# Shaping an antibody Fv against a sigma-70 domain protein

Our target is an RNA polymerase sigma-70 domain-containing protein from a Gracilibacteria bacterium.

Here is its sequence, which may be just one domain: MIEDNNTLRPDQFAEKNTLRKNLDMILNMLDDREAKIVKMRYGIDGPRYTLEQVGEEFNVTRERVRQIEQKVIQKLKEHAGLQKILGIEDDIAKMEQNQIKGKK

The site is largely helical, with adjoining loops, and it mixes charged side chains with hydrophobic ones.

We begin with this antibody Fv: VH: QVQLQESGPGLVKPSETLSLTCAVSGYSISGDLDWGWIRQPPGKGLEWIGSITSKGRTYYNPSLKSRVTISVDTSKNQFSLKLSSVTAADTAVYYCAGIDWIKGLIPNWGQGTLVTVSS VL: QSVLTQPPSVSAAPGQKVTISCSGSSSNTGTLAASWYQQLPGTAPKRLIYDASRRASGIPDRFSGSKSGTSATLGITGLQTGDEADYYCGTDEGLYNLVFGGGTKLEIK

Predicted complex (target, then binder):
């Protein structure tokens, strides 16, 4: 007997769990503060923050935050299994895009 | 106030392993900073050696990476450097450091210890 | 391989001002947001500036930093004899690698 409240089909449930596991793998490649920046910027486990807001949190400029993001992305591309990790970032971007609706 | 103090032999023979320890006081080594080593040959500039993150991951200067091991001992609040197969070119003052990767700076430096590589 | 280029030396009289340049070529990051360190004779380096222009805690405002393109500049006004030191710029390259300039010796004459 399957509960039908908020009914995720088995394949939808597995996809959500797979996306979360892939996200955790990416975050475990980072130190805790770099991971926090990524989480804040993409709204993972909390609200989404702008570059300026993250900069205020860490007492650096928005340009520094942008540079950190790009270095994190570039580092993940250099890691073993790069194509799979890049697919994880694409999945995260799609999740955030769906959340934001059609804003250009 | 983070304080860092290097210790280890001041003289190492060629081909042997240089081994240094950095004692951290006033701050938990498991805190927000990363920990690393910088060296400075006499009369020369600063050279990055490598670091260890709060999760225990190590990152090394590519020019040295085959010879470097950095490790942490959380129970002693210390971290260490081993540099294998040394030559006279490895003679330098070695600094341990706390590293803030968010700001891209080294807020805390040890006092430095001279290691001479000589027969 | 990223290289940060500094002049080997600069000199100025007490009370004057000086600038020290740091030039890099980084196409991946855009502008050079350098950190700066002072190394007094016989001592460890001390942080001065980070993120191009932000002073570290406890650093007097006569020390300033700026950036333009792939260059960064350390400015020191009201020079004192105690400012005679070596000055290094630094920046991260990749996520967990630091690169330093060759250093600039400041002589107070």
């Amino acid at each position: 007997m399957i509960e039908d409240n908020n009914t995720l089909r088995p394949d939808q449930f597995a996809e959500k769990n797979t996306l979360r596991k892939n996200l955790d793998m990416i975050l475990n490649m980072l130190d805790d503060r770099e991971a926090k920046i990524v989480k804040m910027r993409y709204g993972i486990d909390g609200p989404r923050y702008t570059l300026e807001q993250v900069g205020e949190e860490f007492n650096v400029t928005r340009e520094r935050v942008r540079q950190i993001e790009q270095k994190v992305i570039q580092k993940l591309k250099e890691h073993a299994g790069l194509q799979k990790i890049l697919g994880i970032e694409d999945d995260i971007a799609k999740m955030e895009q769906n959340q934001i609706k059609g804003k250009k | 106030q983070v304080q860092l103090q290097e210790s280890g032999p001041g003289l190492v023979k060629p081909s042997e392993t240089l081994s240094l320890t950095c004692a951290v006081s006033g701050y938990s080594i498991s805190g927000d900073l990363d920990w690393g080593w910088i060296r400075q040959p006499p009369g020369k500039g600063l050279e990055w050696i490598g670091s260890i993150t709060s999760k225990g991951r190590t990152y090394y200067n590519p020019s040295l990476k085959s010879r470097v091991t950095i490790s942490v001992d959380t129970s002693k609040n210390q971290f260490s450097l081993k540099l294998s197969s040394v030559t006279a070119a490895d003679t330098a003052v070695y600094y341990c450091a706390g590293i803030d990767w968010i700001k891209g700076l080294i807020p805390n430096w040890g006092q430095g210890t001279l290691v001479t590589v000589s027969s | 391989q990223s290289v940060l280029t500094q002049p080997p030396s600069v000199s100025a009289a007490p009370g004057q001002k000086v600038t020290i340049s740091c030039s890099g070529s980084s196409s991946n990051t855009g502008t050079l947001a350098a950190s700066w360190y002072q190394q007094l004779p016989g001592t460890a380096p001390k942080r001065l500036i980070y993120d191009a222009s932000r002073r570290a805690s406890g650093i007097p405002d006569r020390f300033s930093g700026s950036k333009s393109g792939t260059s960064a500049t350390l400015g020191i006004t009201g020079l004192q004899t105690g400012d005679e030191a070596d000055y290094y710029c630094g920046t991260d390259e990749g996520l967990y690698n630091l690169v330093f300039g060759g250093g600039t010796k400041l002589e107070i004459k």

All the structures and binding effects we discuss come from computation rather than measurement. Numbering runs sequentially along each chain. Binder residues carry VH or VL, and unlabelled residues belong to the target. Each trial edits the best design so far, which we call the reference.

## 1. VL D92W

Let's start in CDR-L3, where VL D92 forms salt bridges with the target's R64 and K71. We replace it with tryptophan.

Predicted affinity is far lower, and the variant cannot be placed reliably on the target. A bulky, neutral ring is probably a poor substitute for a carboxylate between positive charges. We keep the aspartate.

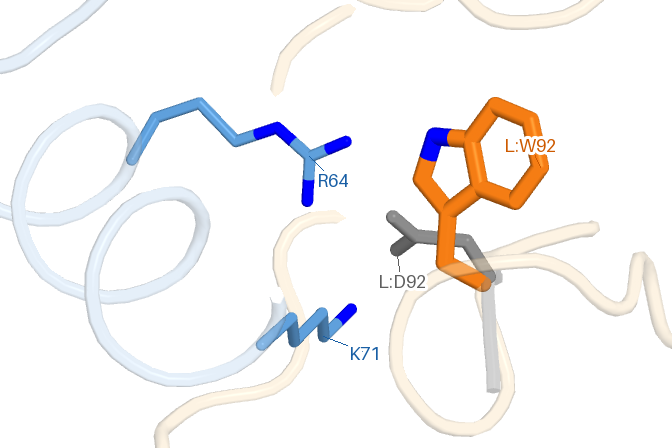
VL D92W laid onto the reference pose near R64 and K71, with the old side chain gray, the new one orange and target residues blue. In every panel, a dashed line is a polar contact in that particular model; only those that persist from model to model count as bonds in the text.

## 2. VH I99G

VH I99, in CDR-H3, makes no lasting contact with the target. What happens with glycine there?

The edit is predicted to weaken binding greatly, and no dependable pose emerges, so we discard it. Contacts don't explain this, but the isoleucine may brace the loop, which glycine would leave too flexible.

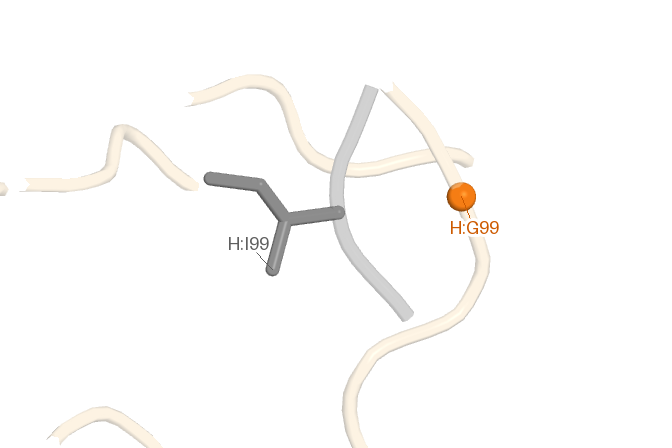
VH I99G, with no target residue near enough to draw.

## 3. VL G94A

Back in CDR-L3, VL G94 just grazes K71. Changing it to alanine adds a methyl group.

The modelled interface improves, and this becomes our reference. The alanine still only grazes K71, so the benefit may come from a steadier loop.

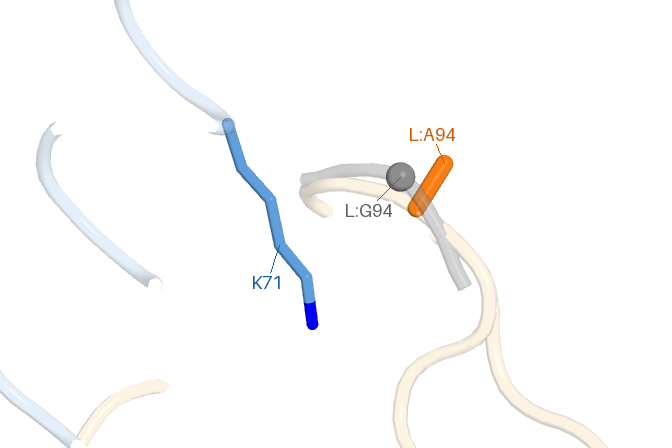
VL G94A beside the target's K71.

## 4. VL L95W

Next door, VL L95 rests against K71, V72 and K75. We enlarge it to tryptophan.

Predicted affinity is about the same, and the reference stands. The ring reaches M29 and L30 and keeps K71 and K75, but leaves V72. VL Y96 gains a hydrogen bond to E34, while the VL D92 backbone loses its bond to K71. Gains and losses plausibly cancel.

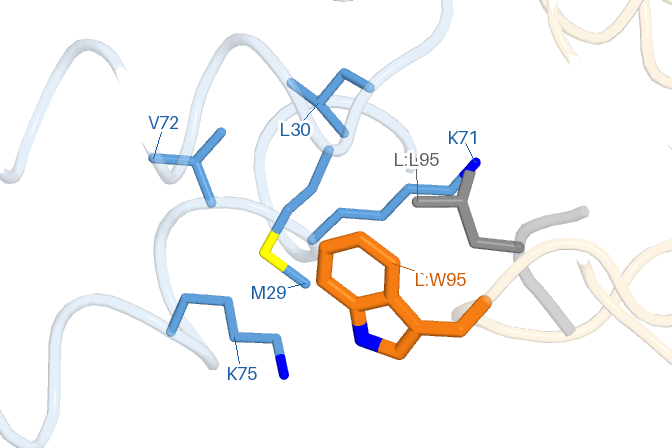
VL L95W with the target's M29, L30, K71, V72 and K75.

## 5. VH I102W

In CDR-H3, VH I102 nestles among R33, E34, I37, F58, V60 and I68, and its backbone hydrogen-bonds to R64. Again we try tryptophan.

This variant is expected to be a much weaker binder, and we drop it. It finds no convincing pose, likely because the largely hydrophobic pocket cannot hold so large a ring.

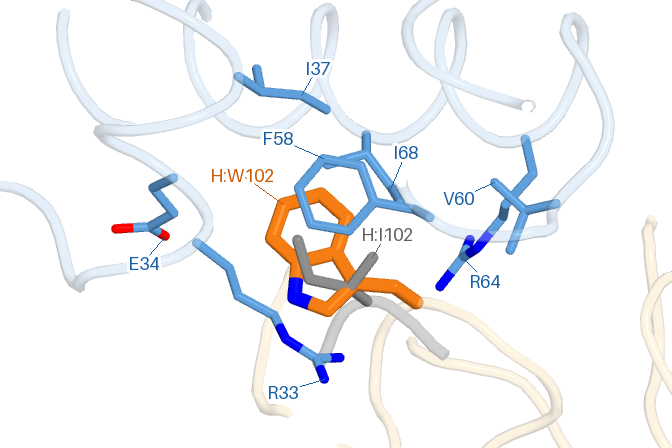
VH I102W among the target's R33, E34, I37, F58, V60, R64 and I68.

## 6. VL G30F

VL G30, in CDR-L1, brushes Q67. We put in phenylalanine.

Predicted binding hardly moves, so the glycine stays. The ring lies against Q70, but VH contacts with M29, R33 and E34 slip, perhaps offsetting the gain.

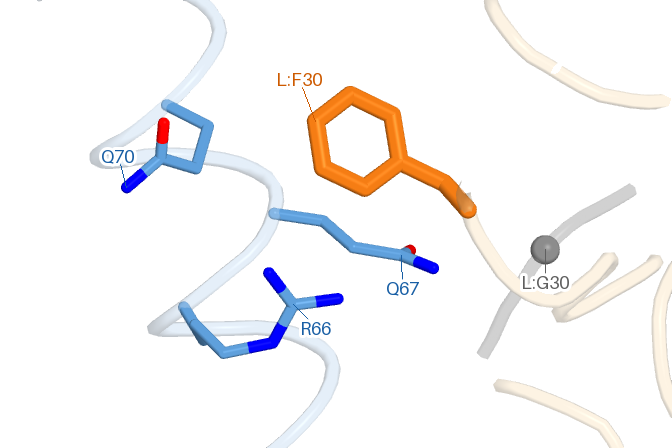
VL G30F near R66, Q67 and Q70, with the reference laid onto the new pose.

## 7. VL N97E

Now take VL N97, a CDR-L3 residue with no consistent target contact, and make it glutamate.

Predicted affinity is higher, so the edit joins VL G94A in the reference. The glutamate has no steady partner on the target either, but neighbouring VL Y96 gains a hydrogen bond to E34. That suggests an indirect effect, although the same bond appeared in trial 4 without a net benefit.

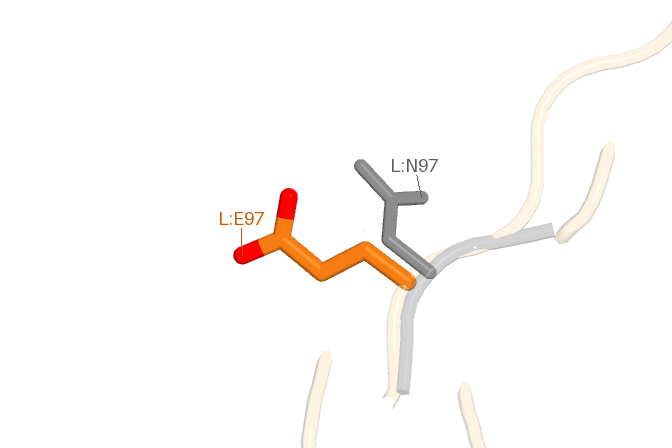
VL N97E, with no target residue close enough to show.

## 8. VL D51M

In CDR-L2, VL D51 hydrogen-bonds to the backbone and side chain of T61, and sits against T61 and R64. We swap in methionine.

The modelled interface deteriorates, and we keep the reference. Methionine touches V60 and R64, and contacts shift elsewhere, but the hydrogen bonds to T61 are gone. Their loss is the likely cost.

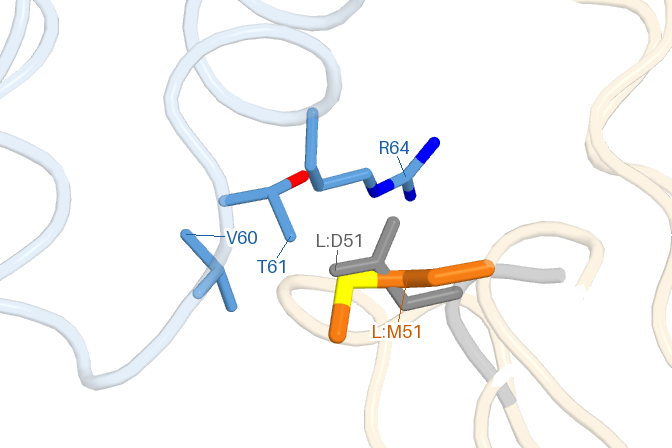
VL D51M with the target's V60, T61 and R64.

## 9. VL D51A

Staying with that aspartate and its contacts to T61 and R64, we try alanine.

Predicted affinity is far lower, with no trustworthy pose, so the aspartate remains. Neither replacement can reproduce its hydrogen bonds, and alanine presumably also lacks the packing that methionine supplies.

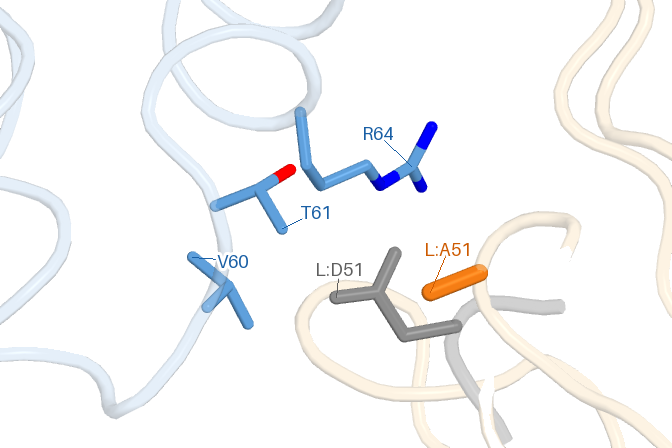
VL D51A with the target's V60, T61 and R64.

## 10. VH D100W

VH D100, in CDR-H3, forms a salt bridge with R33. Here it becomes tryptophan.

The modelled interface deteriorates sharply, and we leave the edit behind. The tryptophan finds no stable contact. R33 instead pairs with VH D34 and leans on VH W101, which apparently cannot make up for the original bridge.

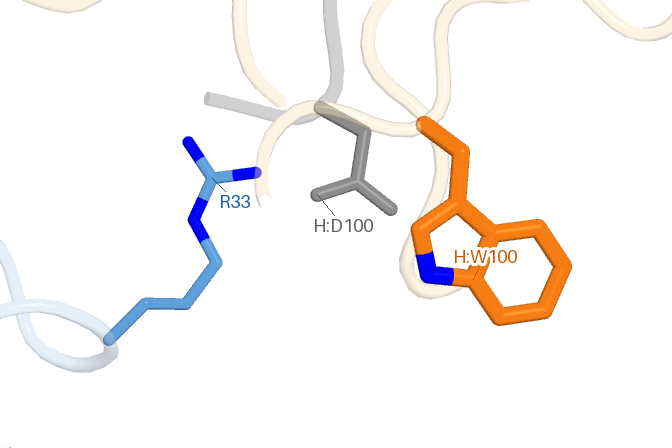
VH D100W beside the target's R33.

## 11. VH R57V

Over in CDR-H2, VH R57 lies against M29 and hydrogen-bonds to the backbone of N28 and M29. We shorten it to valine.

Predicted affinity is essentially unchanged, and so we keep the reference. Valine only skims M29, which suggests that the arginine's contacts add little overall.

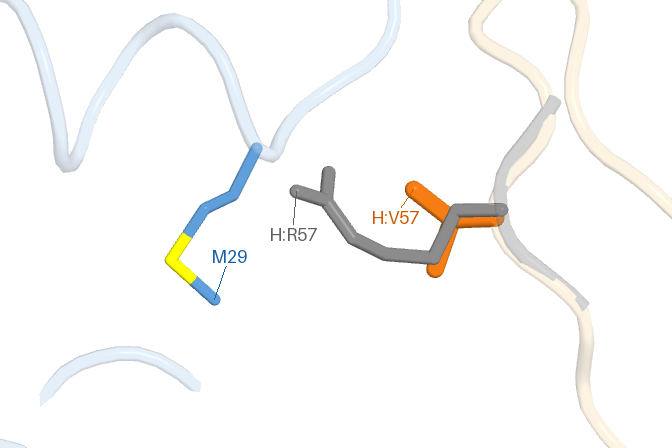
VH R57V near M29, with the reference laid onto the new pose.

## 12. VL D92E

We return to VL D92, which bridges R64 and K71, and lengthen it to glutamate.

This is predicted to weaken binding severely, so we retain the aspartate. Glutamate still pairs with K71, but it loses R64 and approaches the negatively charged E34. Contacts from VL T31 to Q67 and from VL L95 to V72 also go. Taken with trial 1, this suggests that reach matters here as well as charge.

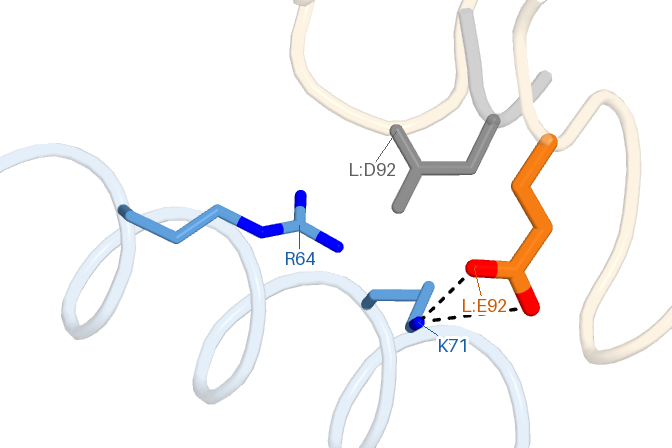
VL D92E with the target's R64 and K71.

## 13. VH I102L and VL T29R

Here we make two edits together. VH I102, in its pocket around I37, F58 and I68, becomes leucine. VL T29, which touches K71 from CDR-L1, becomes arginine.

The pair is expected to bind about as well as the reference, and neither edit is carried forward. Leucine contacts R33, I37, F58 and V60 and keeps the backbone bond to R64, while the arginine scarcely reaches Q70. VH K103 gains a hydrogen bond to the F58 backbone, but VL D51 loses part of its hold on T61 and R64. The pocket seems to accept leucine, though we cannot separate the edits.

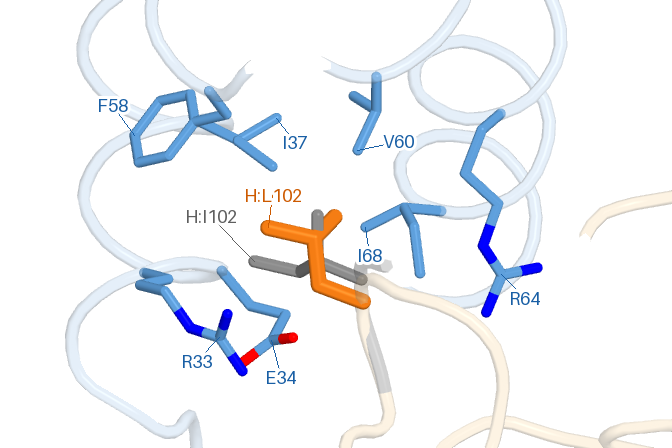
VH I102L among the target's R33, E34, I37, F58, V60, R64 and I68.

## 14. VH T53N

VH T53, in CDR-H2, sits against the target's D31. We change it to asparagine.

We see little change in predicted affinity, and the threonine stays. Asparagine keeps the contact and adds a hydrogen bond to D31, which may merely replace bonds to water.

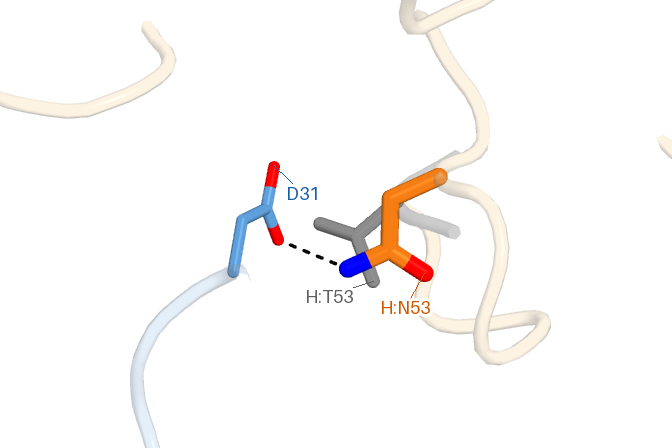
VH T53N beside the target's D31.

## 15. VH Y59N and VL A33L

VH Y59, in CDR-H2, rests on K75 and becomes asparagine. At the same time VL A33, in CDR-L1, which lightly touches Q67, becomes leucine.

The result is expected to be a stronger binder, and both edits enter the reference. The asparagine keeps only faint contact with K75, while the leucine settles against E63, R64 and Q67. That added packing is a plausible explanation, but neither edit is tested alone.

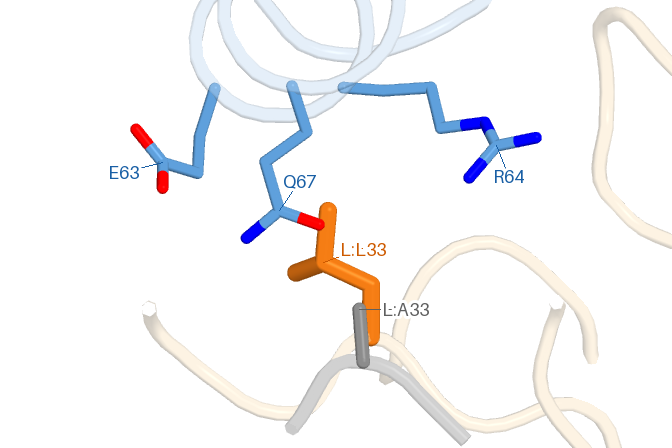
VL A33L with the target's E63, R64 and Q67.

## What the predictions favor

The best design carries VL G94A, VL N97E, VL A33L and VH Y59N. Its predicted affinity is far higher than at the start, and its interface is modelled with confidence.

Here is its sequence: VH: QVQLQESGPGLVKPSETLSLTCAVSGYSISGDLDWGWIRQPPGKGLEWIGSITSKGRTNYNPSLKSRVTISVDTSKNQFSLKLSSVTAADTAVYYCAGIDWIKGLIPNWGQGTLVTVSS VL: QSVLTQPPSVSAAPGQKVTISCSGSSSNTGTLLASWYQQLPGTAPKRLIYDASRRASGIPDRFSGSKSGTSATLGITGLQTGDEADYYCGTDEALYELVFGGGTKLEIK

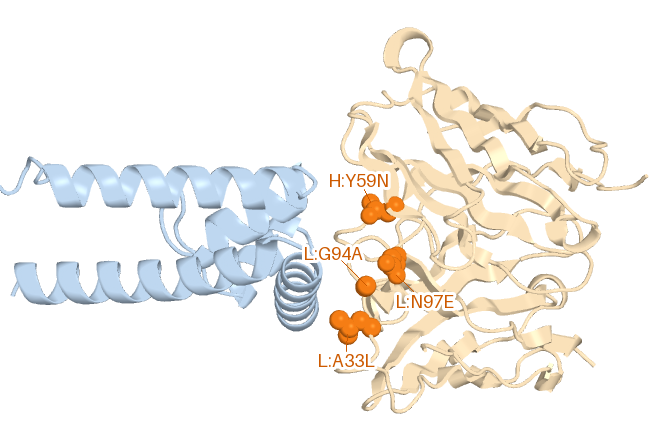
The final complex, with the target pale blue, the binder pale orange and side chains that differ from the start as orange spheres.

So what does this target want? The predictions favor short, well-placed acids: VL D92 between R64 and K71, VH D100 facing R33, and VL D51 hydrogen-bonding to T61. They favor a medium-sized aliphatic side chain at VH 102, in the pocket by F58, and isoleucine over glycine at VH 99, probably to support the loop.

Around that core, they favor alanine at VL 94 and glutamate at VL 97, along with leucine at VL 33 combined with asparagine at VH 59. Extra aromatic bulk at VL 30 or VL 95 brings no clear predicted gain, nor does an added hydrogen bond from VH 53. Above all, the predictions argue against removing the anchoring acids, lengthening the one at VL 92, or putting tryptophan into the pocket.